# Nanobody edits at the surface of a bacterial nucleoside 2-deoxyribosyltransferase

Target, nucleoside 2-deoxyribosyltransferase: MAKIYVASSWRNSYQQDVVSFLRNEGHEVYDFTHPNGDMSYGFSWSSIDPNWKNWSTQQYKEALNHPIAQKGFDLDFNAMKWADVCVMVLPCGRSANTEAGWMKGAGKRVMVYSPKKEEPELMYKIYDFISDSMFRINDEINRV

Starting nanobody: EVQLVESGGGLVQAGGSLRLSCVASGIIVSKTHMAWYRQPPGNERDWVATIYKSSIRYADSVKGRFTVSRDNAKNTLYLQMNSLEPEDTATYYCWDLGRNIWGQGTLVTVSS

The target site combined a helical face (Gln16, Asp17, Val18, Ser20, Phe21 and Asn24) with helix residues Met134 and Phe135, strand residue Tyr113, and loop residues including Ser13, Tyr14, Pro115, Lys116, Asp132 and Ser133.

All structures and outcomes described here were computed, not measured. Numbering is sequential along each chain and follows no antibody scheme. Each trial edited the binder that was best at the time, called the incumbent.

## CDR3 and the helical face

Trial 1 changed lysine 31 to arginine and glycine 98 to leucine. Lys31 had no steady target contact, while Gly98 formed backbone hydrogen bonds with the target's Ser133, Met134 and Phe135. The mutant looked like an improvement in the prediction and became the incumbent. Leu98 packed against Val18, Phe21, Met134 and Phe135 and kept the Met134 bond, whereas Arg31 remained uninvolved. The pose shifted: binder Tyr52 gained a hydrogen bond to target Asn24, and binder Glu44 lost its salt bridge to Lys116. Covering a hydrophobic patch with leucine probably helped, although neither edit was tested alone.

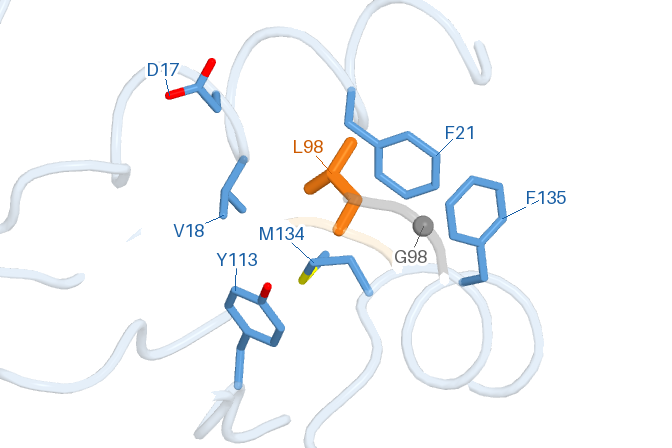
Glycine 98 to leucine beside target Val18, Phe21, Met134 and Phe135, with the old residue gray, the new one orange and the target blue. Only one of the repeated predictions is pictured each time, with dashes for its possible hydrogen bonds; the discussion ignores those that don't recur across predictions.

Trial 2 changed histidine 33 to tyrosine, leucine 97 to threonine and leucine 98 to phenylalanine. His33 hydrogen-bonded to target Asp17, Leu97 lay against Tyr14 and Asp17, and Leu98 covered the hydrophobic patch. The complex was predicted to form much less readily, and no reliable placement emerged. Threonine may have offered too little hydrophobic surface, or phenylalanine too much bulk.

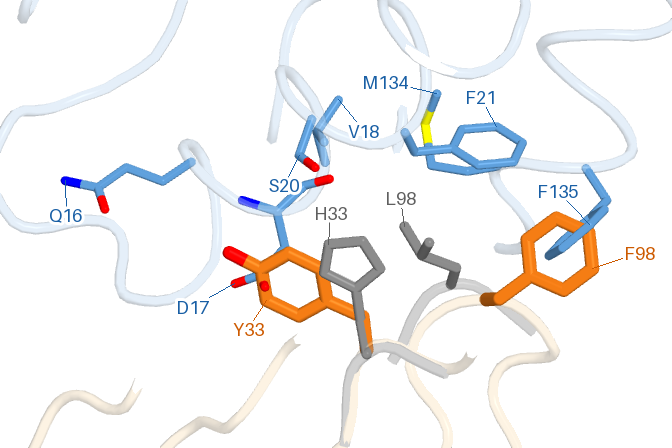
Leucine 98 to phenylalanine and histidine 33 to tyrosine, overlaid on the earlier pose near target Asp17, Phe21 and Met134.

## The loop rim and Asp17

Trial 3 changed arginine 57 to valine, tryptophan 95 to leucine and asparagine 100 to histidine. Arg57 formed a salt bridge with target Asp17, Trp95 rested on Tyr14, Pro115 and Lys116, and Asn100 hydrogen-bonded to Asp132 and the Pro115 backbone. These edits made the binder stick far less tightly in the model, leaving its position uncertain. Losing a charge pair, a broad aromatic surface or a well-placed amide could each have contributed.

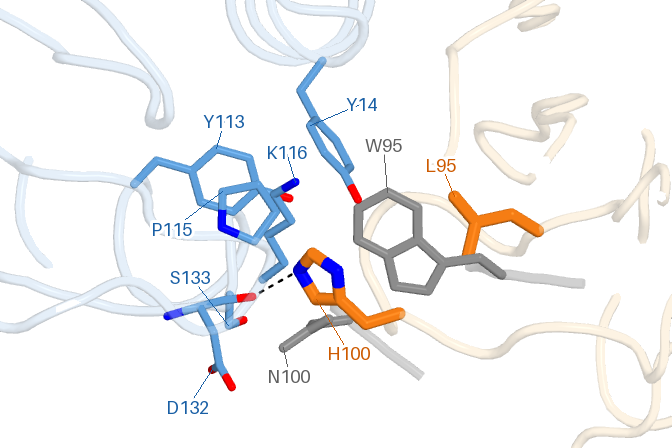
Asparagine 100 to histidine and tryptophan 95 to leucine near target Tyr14, Pro115, Lys116 and Asp132.

Trial 4 changed histidine 33 to tyrosine and leucine 97 to methionine. Both original residues touched target Asp17, and the Leu97 backbone also bonded to Tyr113. Relative to the incumbent, the predicted interaction was much weaker. With no trustworthy pose, the cause was unclear, though the larger ring at 33 may have lacked room.

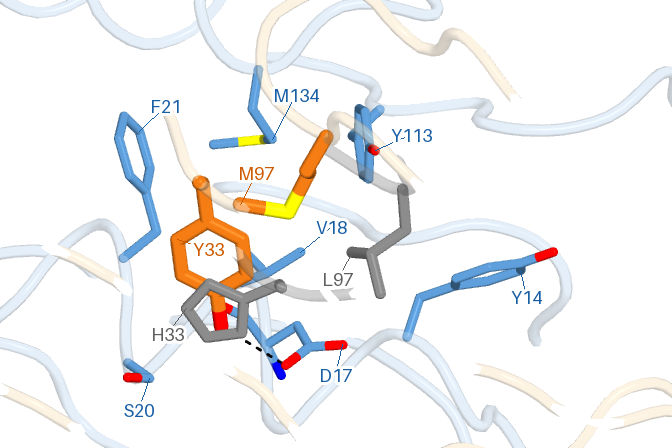
Leucine 97 to methionine and histidine 33 to tyrosine near target Asp17, Val18, Ser20 and Phe21.

Trial 5 changed leucine 98 to valine and asparagine 100 to tyrosine. Leu98 lay on the patch around target Phe21, and Asn100 linked Pro115 and Asp132. Computationally, the mutant looked like a large step backward and could not be placed with confidence. Valine has less reach than leucine, and tyrosine probably could not reproduce the compact amide's hydrogen bonds.

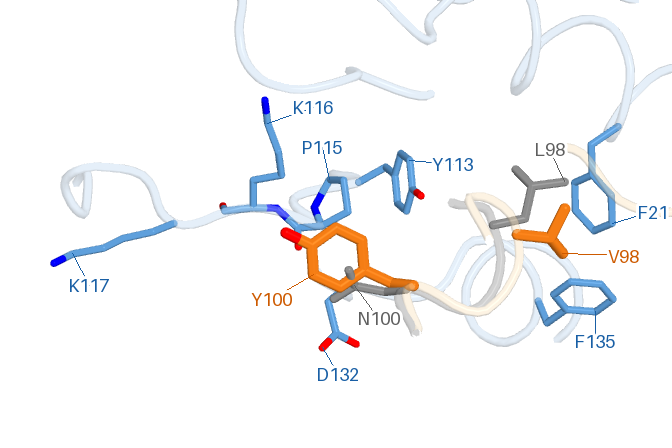
Leucine 98 to valine and asparagine 100 to tyrosine, overlaid on the earlier pose near target Phe21, Pro115, Asp132 and Phe135.

Trial 6 changed threonine 50 to methionine and leucine 97 to arginine. Thr50 only grazed target Ser13 and Asp17, while Leu97 packed on Tyr14 and Asp17. The complex was expected to form far less readily, and its geometry was unresolved. Despite the nearby aspartate, arginine may have been costly to bury among Tyr14, Val18 and Tyr113, and methionine may have crowded position 50.

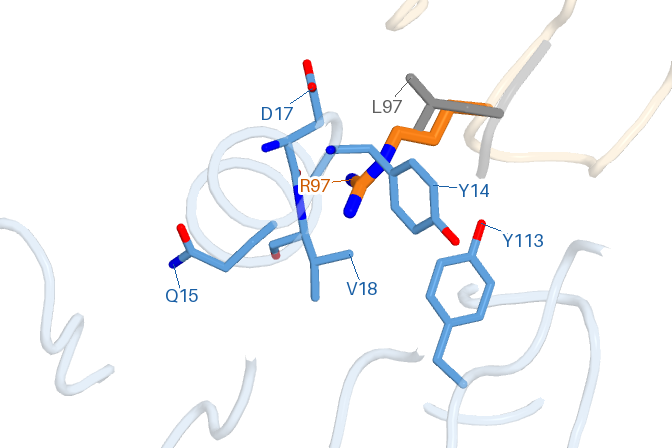
Leucine 97 to arginine, overlaid on the earlier pose near target Tyr14, Asp17, Val18 and Tyr113.

## CDR1 and its neighbors along the helix

Trial 7 changed histidine 33 to tyrosine, tyrosine 52 to serine and leucine 97 to methionine. His33 and Leu97 touched target Asp17, and Tyr52 hydrogen-bonded to Asn24. The edits made the modelled binder stick more tightly, and all were carried forward. Tyr33 lay along Asp17, Ser20 and Phe21, hydrogen-bonding to Ser20, Asn24 and the Phe21 backbone. Met97 packed on Asp17 and Val18, while binder Leu98 lost Val18 and gained a backbone bond to Ser133.

Ser52 made no steady contact, yet it was the only difference from trial 4. Removing the ring at 52 plausibly let Tyr33 reach Asn24 in its place.

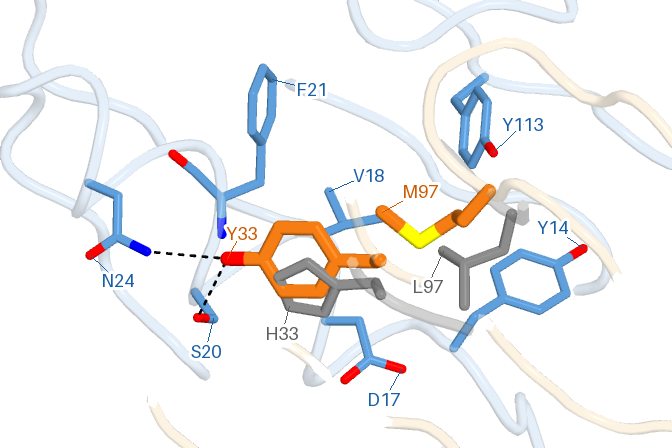
Histidine 33 to tyrosine and leucine 97 to methionine beside target Asp17, Val18, Ser20, Phe21 and Asn24.

Trial 8 changed tyrosine 33 to arginine, methionine 97 to leucine and leucine 98 to tyrosine. The original residues spanned the target helix from Asp17 to Asn24, with Leu98 extending to Met134 and Phe135. Compared with the incumbent, the computed interaction was far weaker, with no dependable pose. Arginine may have replaced the flat ring poorly, and tyrosine may have overfilled the patch.

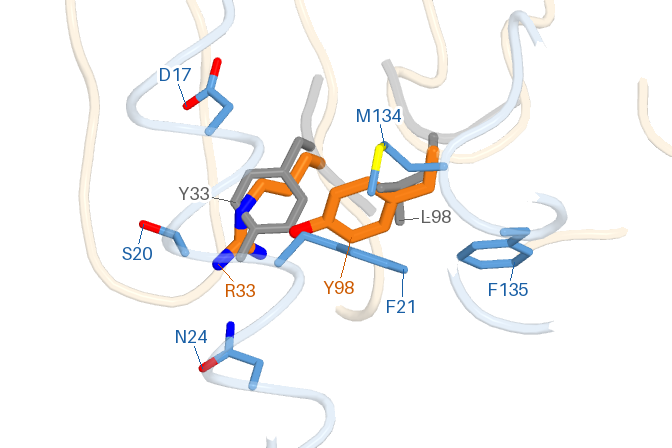
Leucine 98 to tyrosine and tyrosine 33 to arginine near target Ser20, Phe21, Asn24 and Phe135.

Trial 9 changed tyrosine 33 to threonine, methionine 97 to phenylalanine and leucine 98 to aspartate. Tyr33 bonded to target Ser20 and Asn24, Met97 touched Asp17 and Val18, and Leu98 covered Phe21, Met134 and Phe135. In the prediction, this mutant looked like a major setback. Phe97 packed broadly on Tyr14, Asp17, Val18, Phe21 and Tyr113, but Thr33 retained only Asp17 and Asp98 only Phe135. Lost hydrogen bonds and a charge at the hydrophobic patch probably outweighed the added packing.

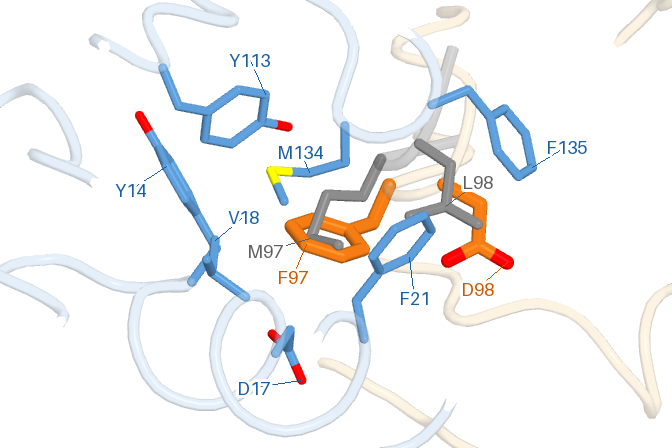
Methionine 97 to phenylalanine and leucine 98 to aspartate among target Tyr14, Val18, Phe21 and Phe135.

Trial 10 changed threonine 32 to valine and methionine 97 to isoleucine. Thr32 had no lasting target contact, while Met97 lay on Asp17 and Val18 and bonded through its backbone to Tyr113. The complex was predicted to form much less readily, and the binder found no convincing position. Isoleucine's branch next to the backbone may have disturbed CDR3, though an effect of valine on CDR1 could not be excluded.

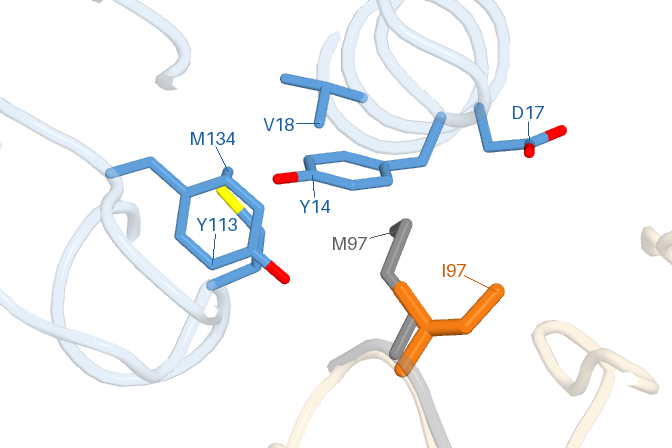
Methionine 97 to isoleucine, overlaid on the earlier pose near target Asp17, Val18 and Tyr113.

## The Phe135 edge and CDR2

Trial 11 changed only leucine 98 to tyrosine. Leu98 packed on target Phe21, Met134 and Phe135 and made backbone bonds to Ser133 and Met134. This edit made the binder stick far less tightly in the model, which gave no credible pose. The patch apparently could not accommodate a large, polar-tipped ring, which might also have accounted for trial 8.

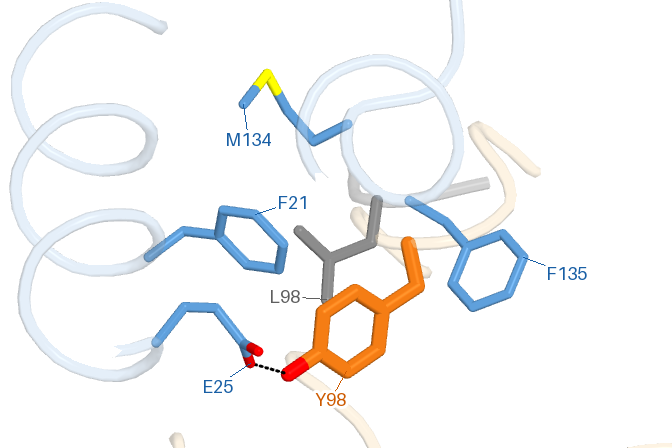
Leucine 98 to tyrosine near target Phe21, Glu25, Met134 and Phe135.

Trial 12 changed tyrosine 33 to phenylalanine, threonine 50 to isoleucine and arginine 99 to tryptophan. Tyr33 bonded to target Ser20 and Asn24, Thr50 brushed Asp17, and Arg99 leaned on Phe135. Against the incumbent, the predicted interaction was much weaker, and the placement was unreliable. Losing the tyrosine hydroxyl was a plausible cause, as was the added bulk at 50 or 99.

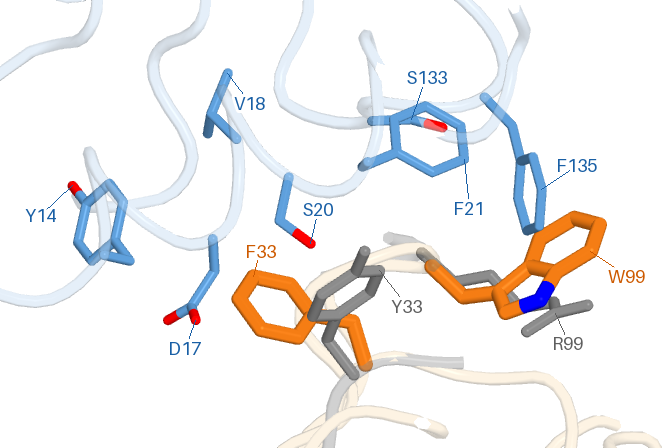
Tyrosine 33 to phenylalanine and arginine 99 to tryptophan, overlaid on the earlier pose near target Ser20, Phe21 and Phe135.

Trial 13 changed tyrosine 33 to histidine and methionine 97 to leucine. Tyr33 stretched along the target helix to Asn24, and Met97 touched Asp17 and Val18. The modelled mutant looked like a large step backward, without a well-defined pose. It amounted to the trial 1 design plus Ser52, so serine was not beneficial alone. It apparently needed Tyr33, Met97 or both, perhaps because neither 33 nor 52 could now reach Asn24.

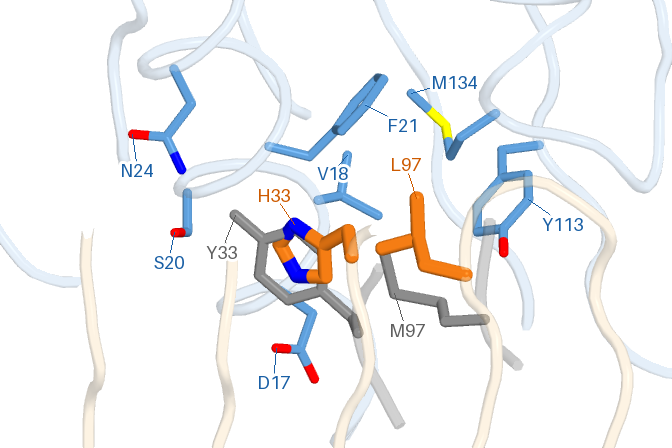
Tyrosine 33 to histidine and methionine 97 to leucine near target Asp17, Val18, Ser20 and Asn24.

Trial 14 changed threonine 50 to leucine and arginine 99 to glutamate. Thr50 lightly touched target Asp17, and Arg99 packed on Phe135. The complex was expected to form far less readily, and its arrangement was uncertain. Glutamate would forfeit arginine's ability to stack on an aromatic ring, while leucine may have been too large at 50.

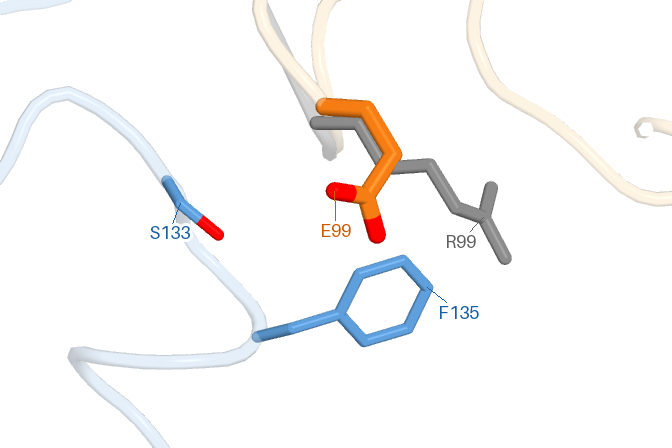
Arginine 99 to glutamate near target Ser133 and Phe135.

Trial 15 changed serine 54 to aspartate, at a position with no steady target contact. The edit made the binder stick more tightly in the prediction and was kept. Asp54 also stayed clear of the target, so contacts did not explain the gain.

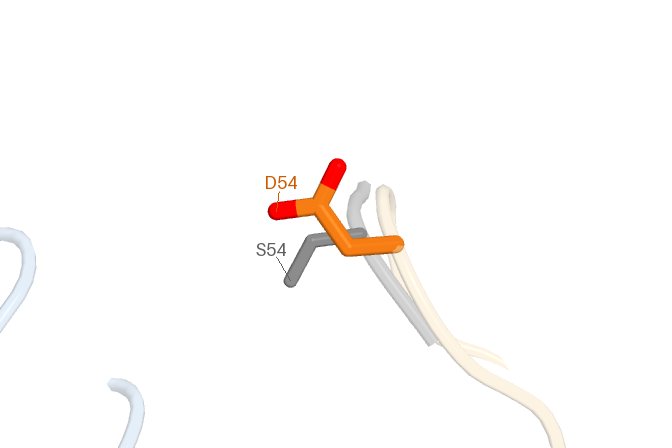
Serine 54 to aspartate, with no target residue close enough to be drawn.

## The final interface

The best design came from trial 15 and carried Arg31, Tyr33, Ser52, Asp54, Met97 and Leu98. Its interface was confidently modelled, and it was predicted to bind far better than the starting nanobody.

Final nanobody: EVQLVESGGGLVQAGGSLRLSCVASGIIVSRTYMAWYRQPPGNERDWVATISKDSIRYADSVKGRFTVSRDNAKNTLYLQMNSLEPEDTATYYCWDMLRNIWGQGTLVTVSS

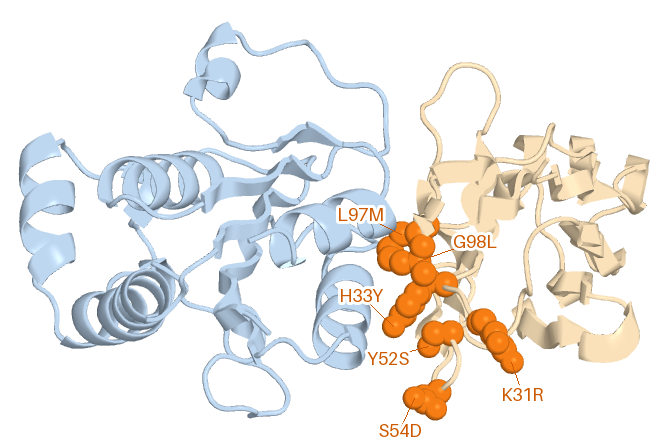
The whole final complex, with the target pale blue, the binder pale orange and side chains that differ from the start as orange spheres.

The predictions favored leucine at binder position 98, covering target Phe21, Met134 and Phe135 while its backbone bonded to Ser133 and Met134. Along the helix they favored a combination: tyrosine at 33 to reach Ser20 and Asn24, a small residue at 52, and flexible methionine at 97 against Asp17 and Val18. The binder also retained Arg57 for the Asp17 salt bridge, aromatic Trp95 against Tyr14 and Pro115, Arg99 on Phe135, and the Asn100 amide between Pro115 and Asp132. Framework residues Tyr37 and Trp47 met target Ser13.

The predictions disfavored tyrosine at 98 and splitting the combination at 33, 52 and 97. More tentatively, because these edits came with others, they argued against phenylalanine, valine or aspartate at 98, charged or beta-branched residues at 97, and larger hydrophobic residues at 50.